User: I have a nanobody design against a STAS/SEC14 domain-containing protein from Colwellia. How does it sit on the target?

Target: MTIEHGDNTIILKENIIHITLKGSFNEYGAEEVSQKTSAIIKSLNQSKFLIFVDLSNLDGATPDAFNISNKFNEWLNGQNMVAKAIVITSQVIKSIDQQWVPSKAVQNIEYFDNEDDALVWLNKQI

Starting nanobody: EVQLLESGGGEVQPGGSLRLSCAASGFTFSDYRMSWYRQAPGKQREWVSTILPDGIIGYAESVKGRFTISRDNAKNTLYLQMSSLRAEDTAVYYCAAARQVEGSRRGRVGNAPDYWGQGTLVTVKP

Structure prediction before any mutation:
């Protein structure tokens, strides 16, 4: 049994953290995403930032992975994120994410079905 | 000049209750997302709760069910009712405000507060 499940790409381009998640995630995969993203945020030394998340190829996640995502988003609510844009094409996964990750409810967050609209919206938030 | 003035901190026994207040001036209070943060000695500041202008509320999991955030727009005051207090709730509690601009992409402000209070100390005895 692998200790991680799901593929992530997490990179900082200027002041936007770009996160791409593919496949199905367990708690170890979610923890890796959280650790990598928090490390980048900490390296910004309290500077304001934006997050772009591409979930269009996310197939799903275990309940434990969603709980870890919620804990990360709770921590994120204490950071200097200005806005987050999420590209998601599955309404089922969107609904489950919203139910299991309630820490997102108070974030300046918008959902898009394509990357271009998401990035346009994000760049207007600063 | 914007001011956020916290009050209501003090010492309390485990299981006790406190009510924190944050008096705000210098901005249109009803347009702002209002938050409580806390910082324990030697730890990073963490998000506790947020209330949006439209009434959406979020809580950190560690305080959910024990803390209640509320606002009185007529008095320009934010509140945090704390009950069932535990030793791990000991911290300096900060009031914070971020502009929530309705209907405008340009003016939308995320999790990054524009203004911070000075803090009020809550000590829950071991």

Expert: All structures and binding outcomes here are computed, not measured. Numbering is sequential along each chain, without an antibody scheme.

Binder T50 and L52 in CDR2 rest against target V106, whose backbone takes a hydrogen bond from R33 in CDR1, while binder I56 covers target A105. Framework residues Y37, W47, A60 and E61 meet the target helix carrying E74 and N77. In CDR3, N111 and A112 pair backbone to backbone with target M81.

User: How should F29L rank against the starting design?

Expert: Above it, by prediction. Neither residue at this CDR1 position keeps a contact with the target, so the interface does not explain the gain. The F29L variant becomes the parent sequence for the next round.

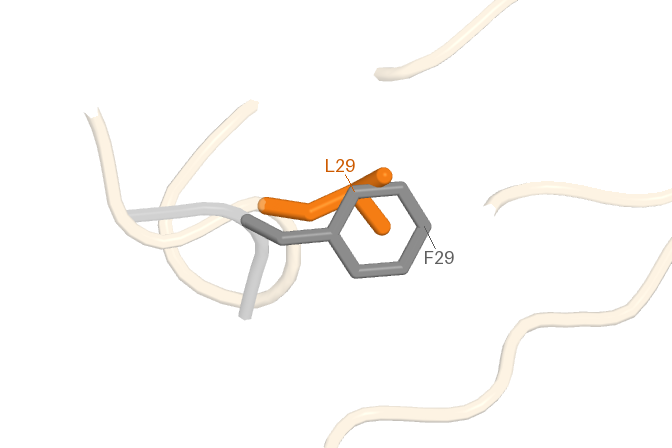
F29L is shown with the old side chain gray and the new one orange; target residues, blue in close-ups, are too distant to be drawn. Each close-up shows one of several predicted models, with close polar atoms joined by dashes; some don't hold up in repeat predictions, and the text doesn't count them.

User: Does R106W make a better or a worse binder?

Expert: A worse one, as modelled. The CDR3 arginine has no stable contact, whereas tryptophan lies against target N108. An added contact is evidently no guarantee of improvement, and the parent sequence keeps arginine.

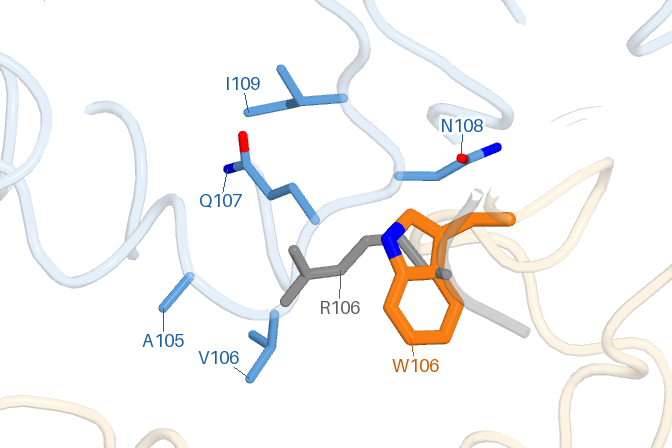
R106W is shown beside target residues A105 through I109.

User: What is the expected outcome of T50F?

Expert: Probably greatly diminished binding. Threonine fits against target V106, but with phenylalanine the nanobody cannot be placed reliably. The ring may be too large for this part of CDR2, and threonine stays.

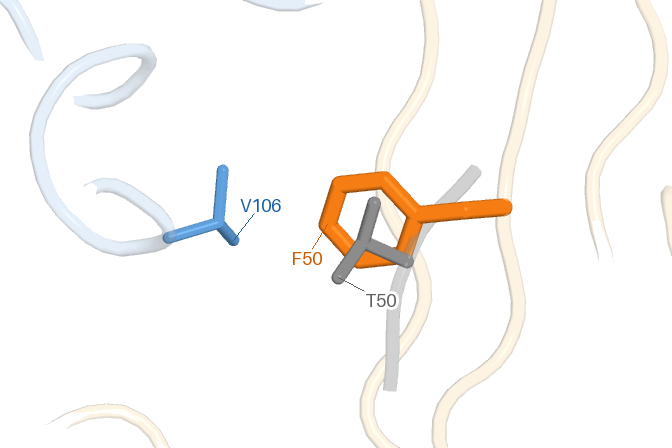
T50F is shown with target V106.

User: Would L52Y help or hurt the interaction?

Expert: It is predicted to hurt badly. This CDR2 leucine also leans on target V106, and tyrosine leaves no dependable pose. A compact aliphatic side chain plausibly suits the valine better than a long aromatic one, so leucine remains.

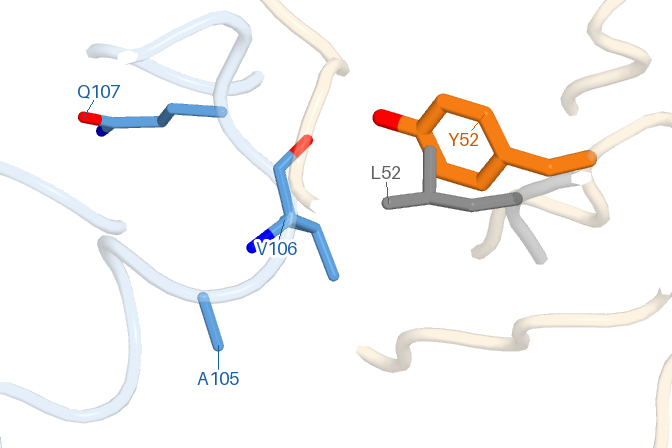
L52Y is shown with target A105, V106 and Q107.

User: Where does G58A rank against the parent sequence?

Expert: Below it in predicted binding, so it is dropped. The CDR2 glycine only grazes target V106. Alanine presses against that valine, but binder W47 loses its own contact there, suggesting that even a methyl group competes for space.

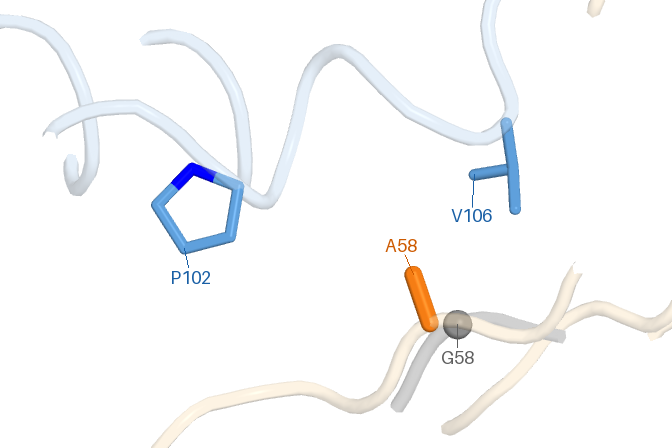
G58A is shown with target P102 and V106.

User: Is the binder better or worse with R33F?

Expert: Far worse, by prediction, and arginine stays. Phenylalanine cannot donate the hydrogen bond to the backbone of target V106 and hardly reaches that residue. The pose also shifts, and binder N111 stops packing against target M81.

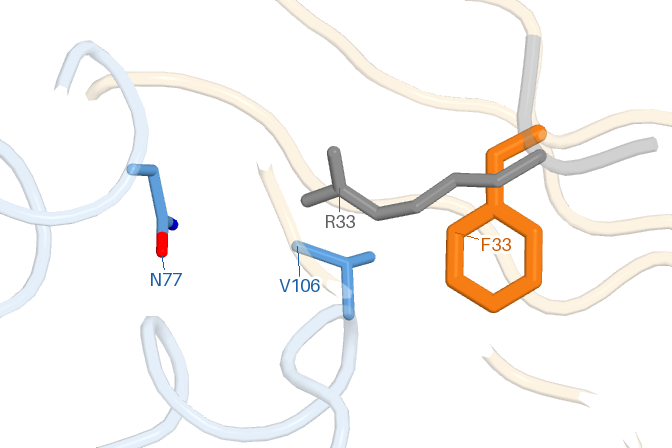
R33F is shown with target N77 and V106.

User: What should I expect from V101T?

Expert: Improved binding is expected. The CDR3 valine skims target Q125, and threonine brushes target V82, N108 and Q125. New hydrogen bonds appear elsewhere: the binder's G103 backbone reaches target Q125, and binder R108 and N111 reach the backbones of target Q107 and N77, respectively, although N111 loses packing against target M81. The loop may be settling more favorably. V101T joins the parent sequence.

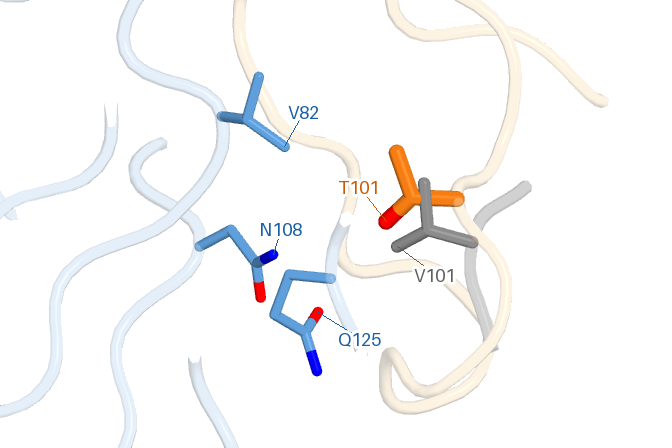
V101T is shown with target V82, N108 and Q125.

User: Would T101S+S104R+R105Y help or hurt?

Expert: Hurt greatly, the predictions say. In the parent sequence, S104 hydrogen-bonds to target N108 and Q125, and R105 forms a salt bridge with target E110. None of the mutated CDR3 residues holds a contact, and the previous round's new hydrogen bonds vanish, despite some gains elsewhere. The set is discarded, though no single mutation can be blamed.

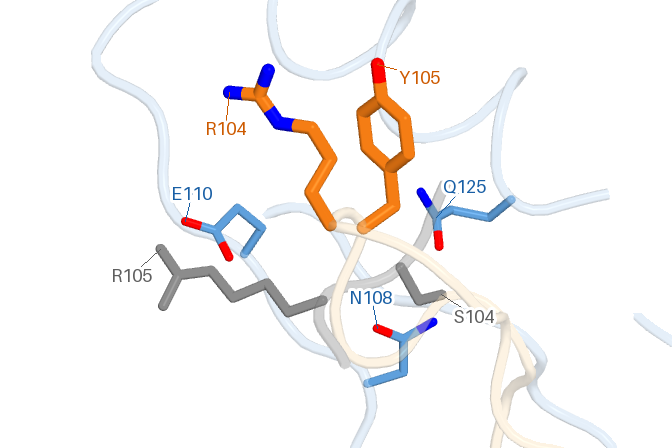
S104R and R105Y are shown with target N108, E110 and Q125.

User: How does G58A+S104G+N111L rank?

Expert: Far below the parent sequence in the predictions, so it is not kept. Alanine again meets target V106, glycine loses the serine's hydrogen bonds, and leucine gives up the asparagine's bonds to the backbones of target N77, Q79 and M81, merely grazing V82. The pose moves too, which further obscures each mutation's share.

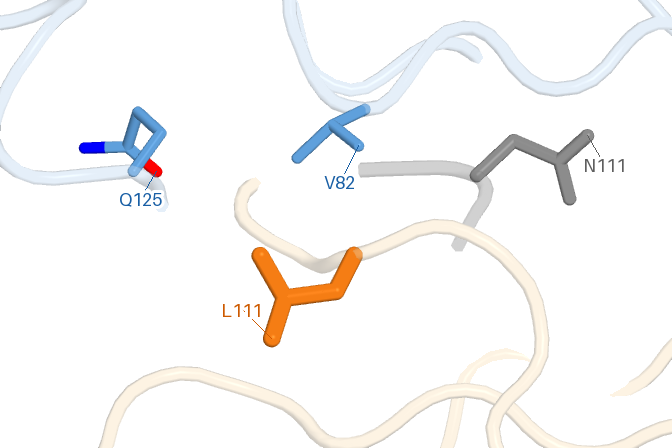
N111L is shown with target V82 and Q125, with the old binder laid onto the new pose.

User: Does R33Y give a better or a worse binder?

Expert: A far worse one, as computed, so arginine remains. Despite its hydroxyl, tyrosine fails to replace the hydrogen bond to target V106 and makes only glancing contact. Both aromatic replacements suggest that this backbone site needs a long, flexible donor.

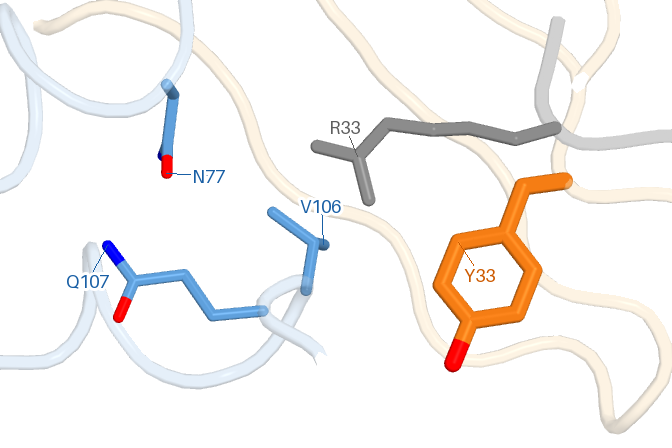
R33Y is shown with target N77, V106 and Q107.

User: What is the expected outcome of N111L alone?

Expert: Probably much weaker binding, and it is rejected. Leucine keeps the backbone pairing with target M81 and packs against M81 and Q107, but lacks the amide that bonds to the backbones of target N77 and Q79. Binder G103 and R105 also lose their holds on target Q125 and E110, so asparagine may anchor the wider loop.

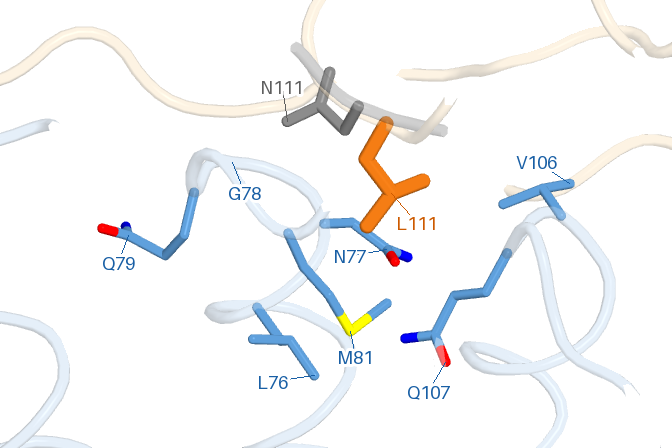
N111L is shown with target residues including N77, Q79, M81 and Q107.

User: Does S104D help or hurt?

Expert: It is predicted to hurt, so serine stays. Aspartate loses the hydrogen bonds to target N108 and Q125, and neighboring CDR3 contacts rearrange. The site may prefer a small, neutral hydroxyl, which can donate a hydrogen bond as well as accept one.

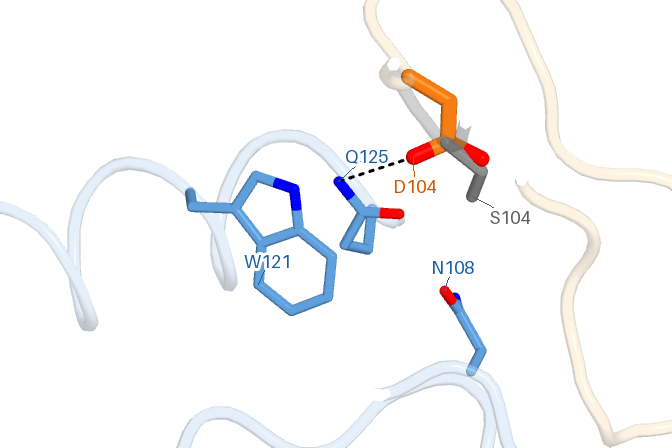
S104D is shown with target N108, W121 and Q125.

User: Where should Q100P+T101V+V109A rank?

Expert: Above the parent sequence in predicted binding, and it takes over that role. Within CDR3, position 100 has no lasting contact either way, the restored V101 now packs against target Q125, and A109 only brushes target N108. Binder R108 gains a hydrogen bond to the backbone of target A105. Binder N111 trades its bonds to target N77 and Q79 for one to the L76 backbone, plus packing against N77. Proline might stiffen the loop, but this round isolates none of the mutations.

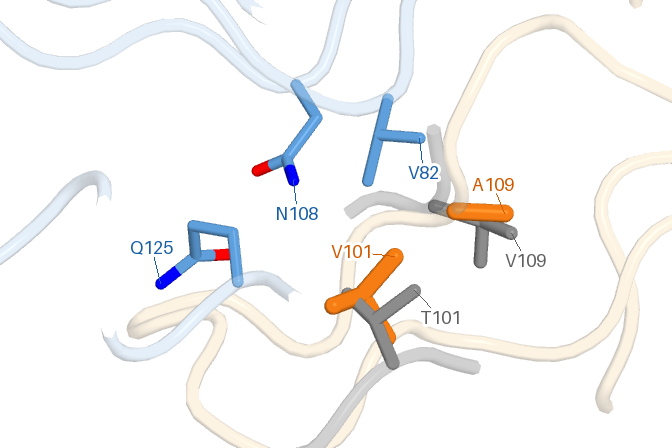
T101V and V109A are shown with target V82, N108 and Q125.

User: Is I56F+N111H+A112T a better or a worse binder?

Expert: Far worse, as modelled, and it is set aside. Phenylalanine spreads from target A105 onto V106, while binder L52 loses that valine. Histidine forfeits the asparagine's hydrogen bonds to target L76 and M81, and threonine still rests on target N80. Crowding in CDR2 and a loosened CDR3 could both contribute.

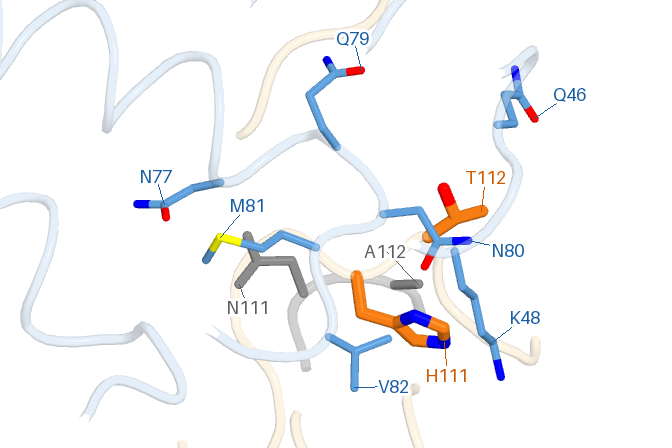
N111H and A112T are shown with target residues including K48, Q79, N80 and M81.

User: What is expected of G58A+V101T+N111L?

Expert: Probably a large loss of binding, leaving the parent sequence unchanged. Alanine contacts target V106, threonine hydrogen-bonds to target Q125, and leucine packs broadly but loses the bond to the target L76 backbone. Binder E61 also comes near the like-charged target E74. G58A and N111L each hurt alone in earlier rounds, making them the likelier causes.

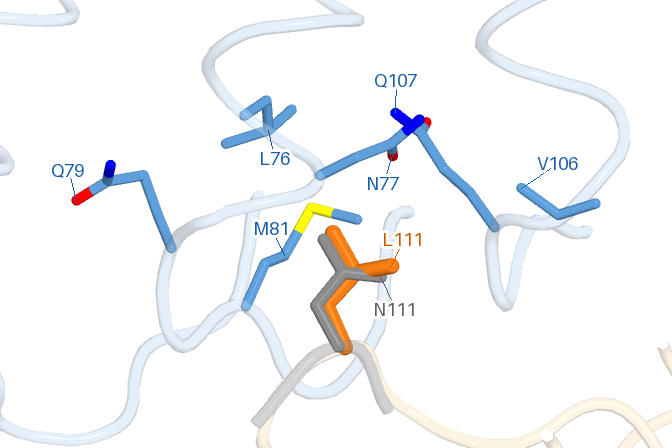
N111L is shown with target residues including L76, N77, M81 and Q107.

User: Would L52W+R108Y+G110V help or hurt?

Expert: Hurt severely, by prediction, so it is not adopted. In the parent sequence, L52 meets target V106, R108 bonds to the backbones of target A105 and Q107, and G110 skims target M81, V82 and N108. The variant has no trustworthy pose, so excess bulk and lost hydrogen bonds are only possible explanations.

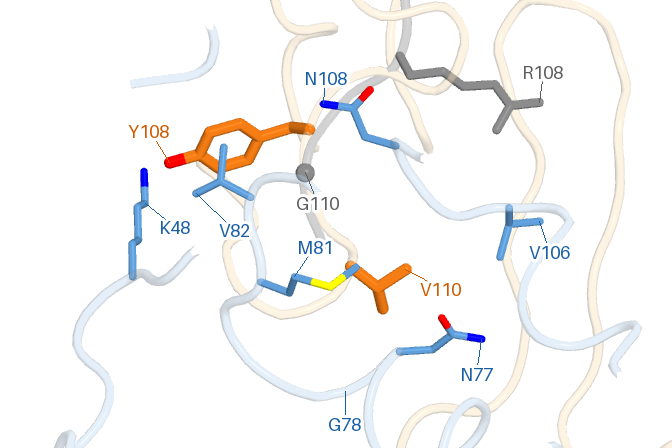
R108Y and G110V are shown near target M81, V82, V106 and N108, with the variant laid onto the earlier design's pose.

User: Which design ranks highest overall?

Expert: The one carrying F29L+Q100P+V109A relative to the start, with valine back at position 101. Its predicted binding is far better than the starting design's, and its interface is modelled with confidence.

Sequence: EVQLLESGGGEVQPGGSLRLSCAASGFTLSDYRMSWYRQAPGKQREWVSTILPDGIIGYAESVKGRFTISRDNAKNTLYLQMSSLRAEDTAVYYCAAARPVEGSRRGRAGNAPDYWGQGTLVTVKP

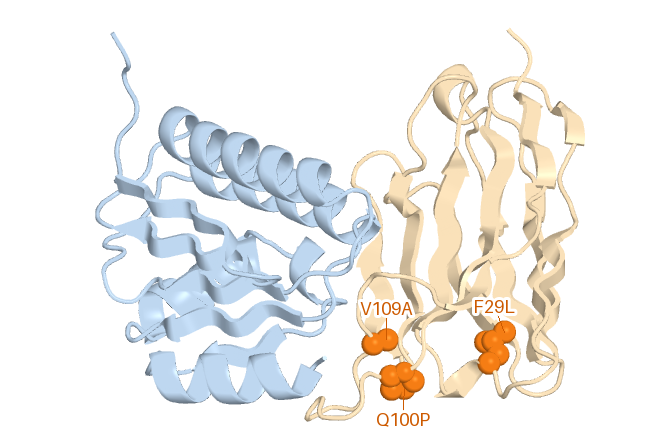
The whole final complex is shown with the target pale blue, the binder pale orange and the side chains that differ from the start as orange spheres.

User: What does this target want from a binder?

Expert: The predictions favor hydrogen-bond donors that reach its exposed backbone: binder R33 for target V106, binder R108 for target A105 and Q107, and binder N111 for target L76, alongside backbone pairing with M81. Around target V106 they favor modest side chains at binder T50 and L52, with glycine at 58.

In the best design, CDR3 also offers the small, polar S104 to target N108, the positive R105 to target E110, and V101 and the G103 backbone to target Q125. Framework W47, A60 and E61 hold the helix around target E74, though no round tests them.

The predictions argue against aromatic rings at binder positions 33, 50, 52 and 106, aspartate at 104, and trading the amide of N111 for hydrophobic packing.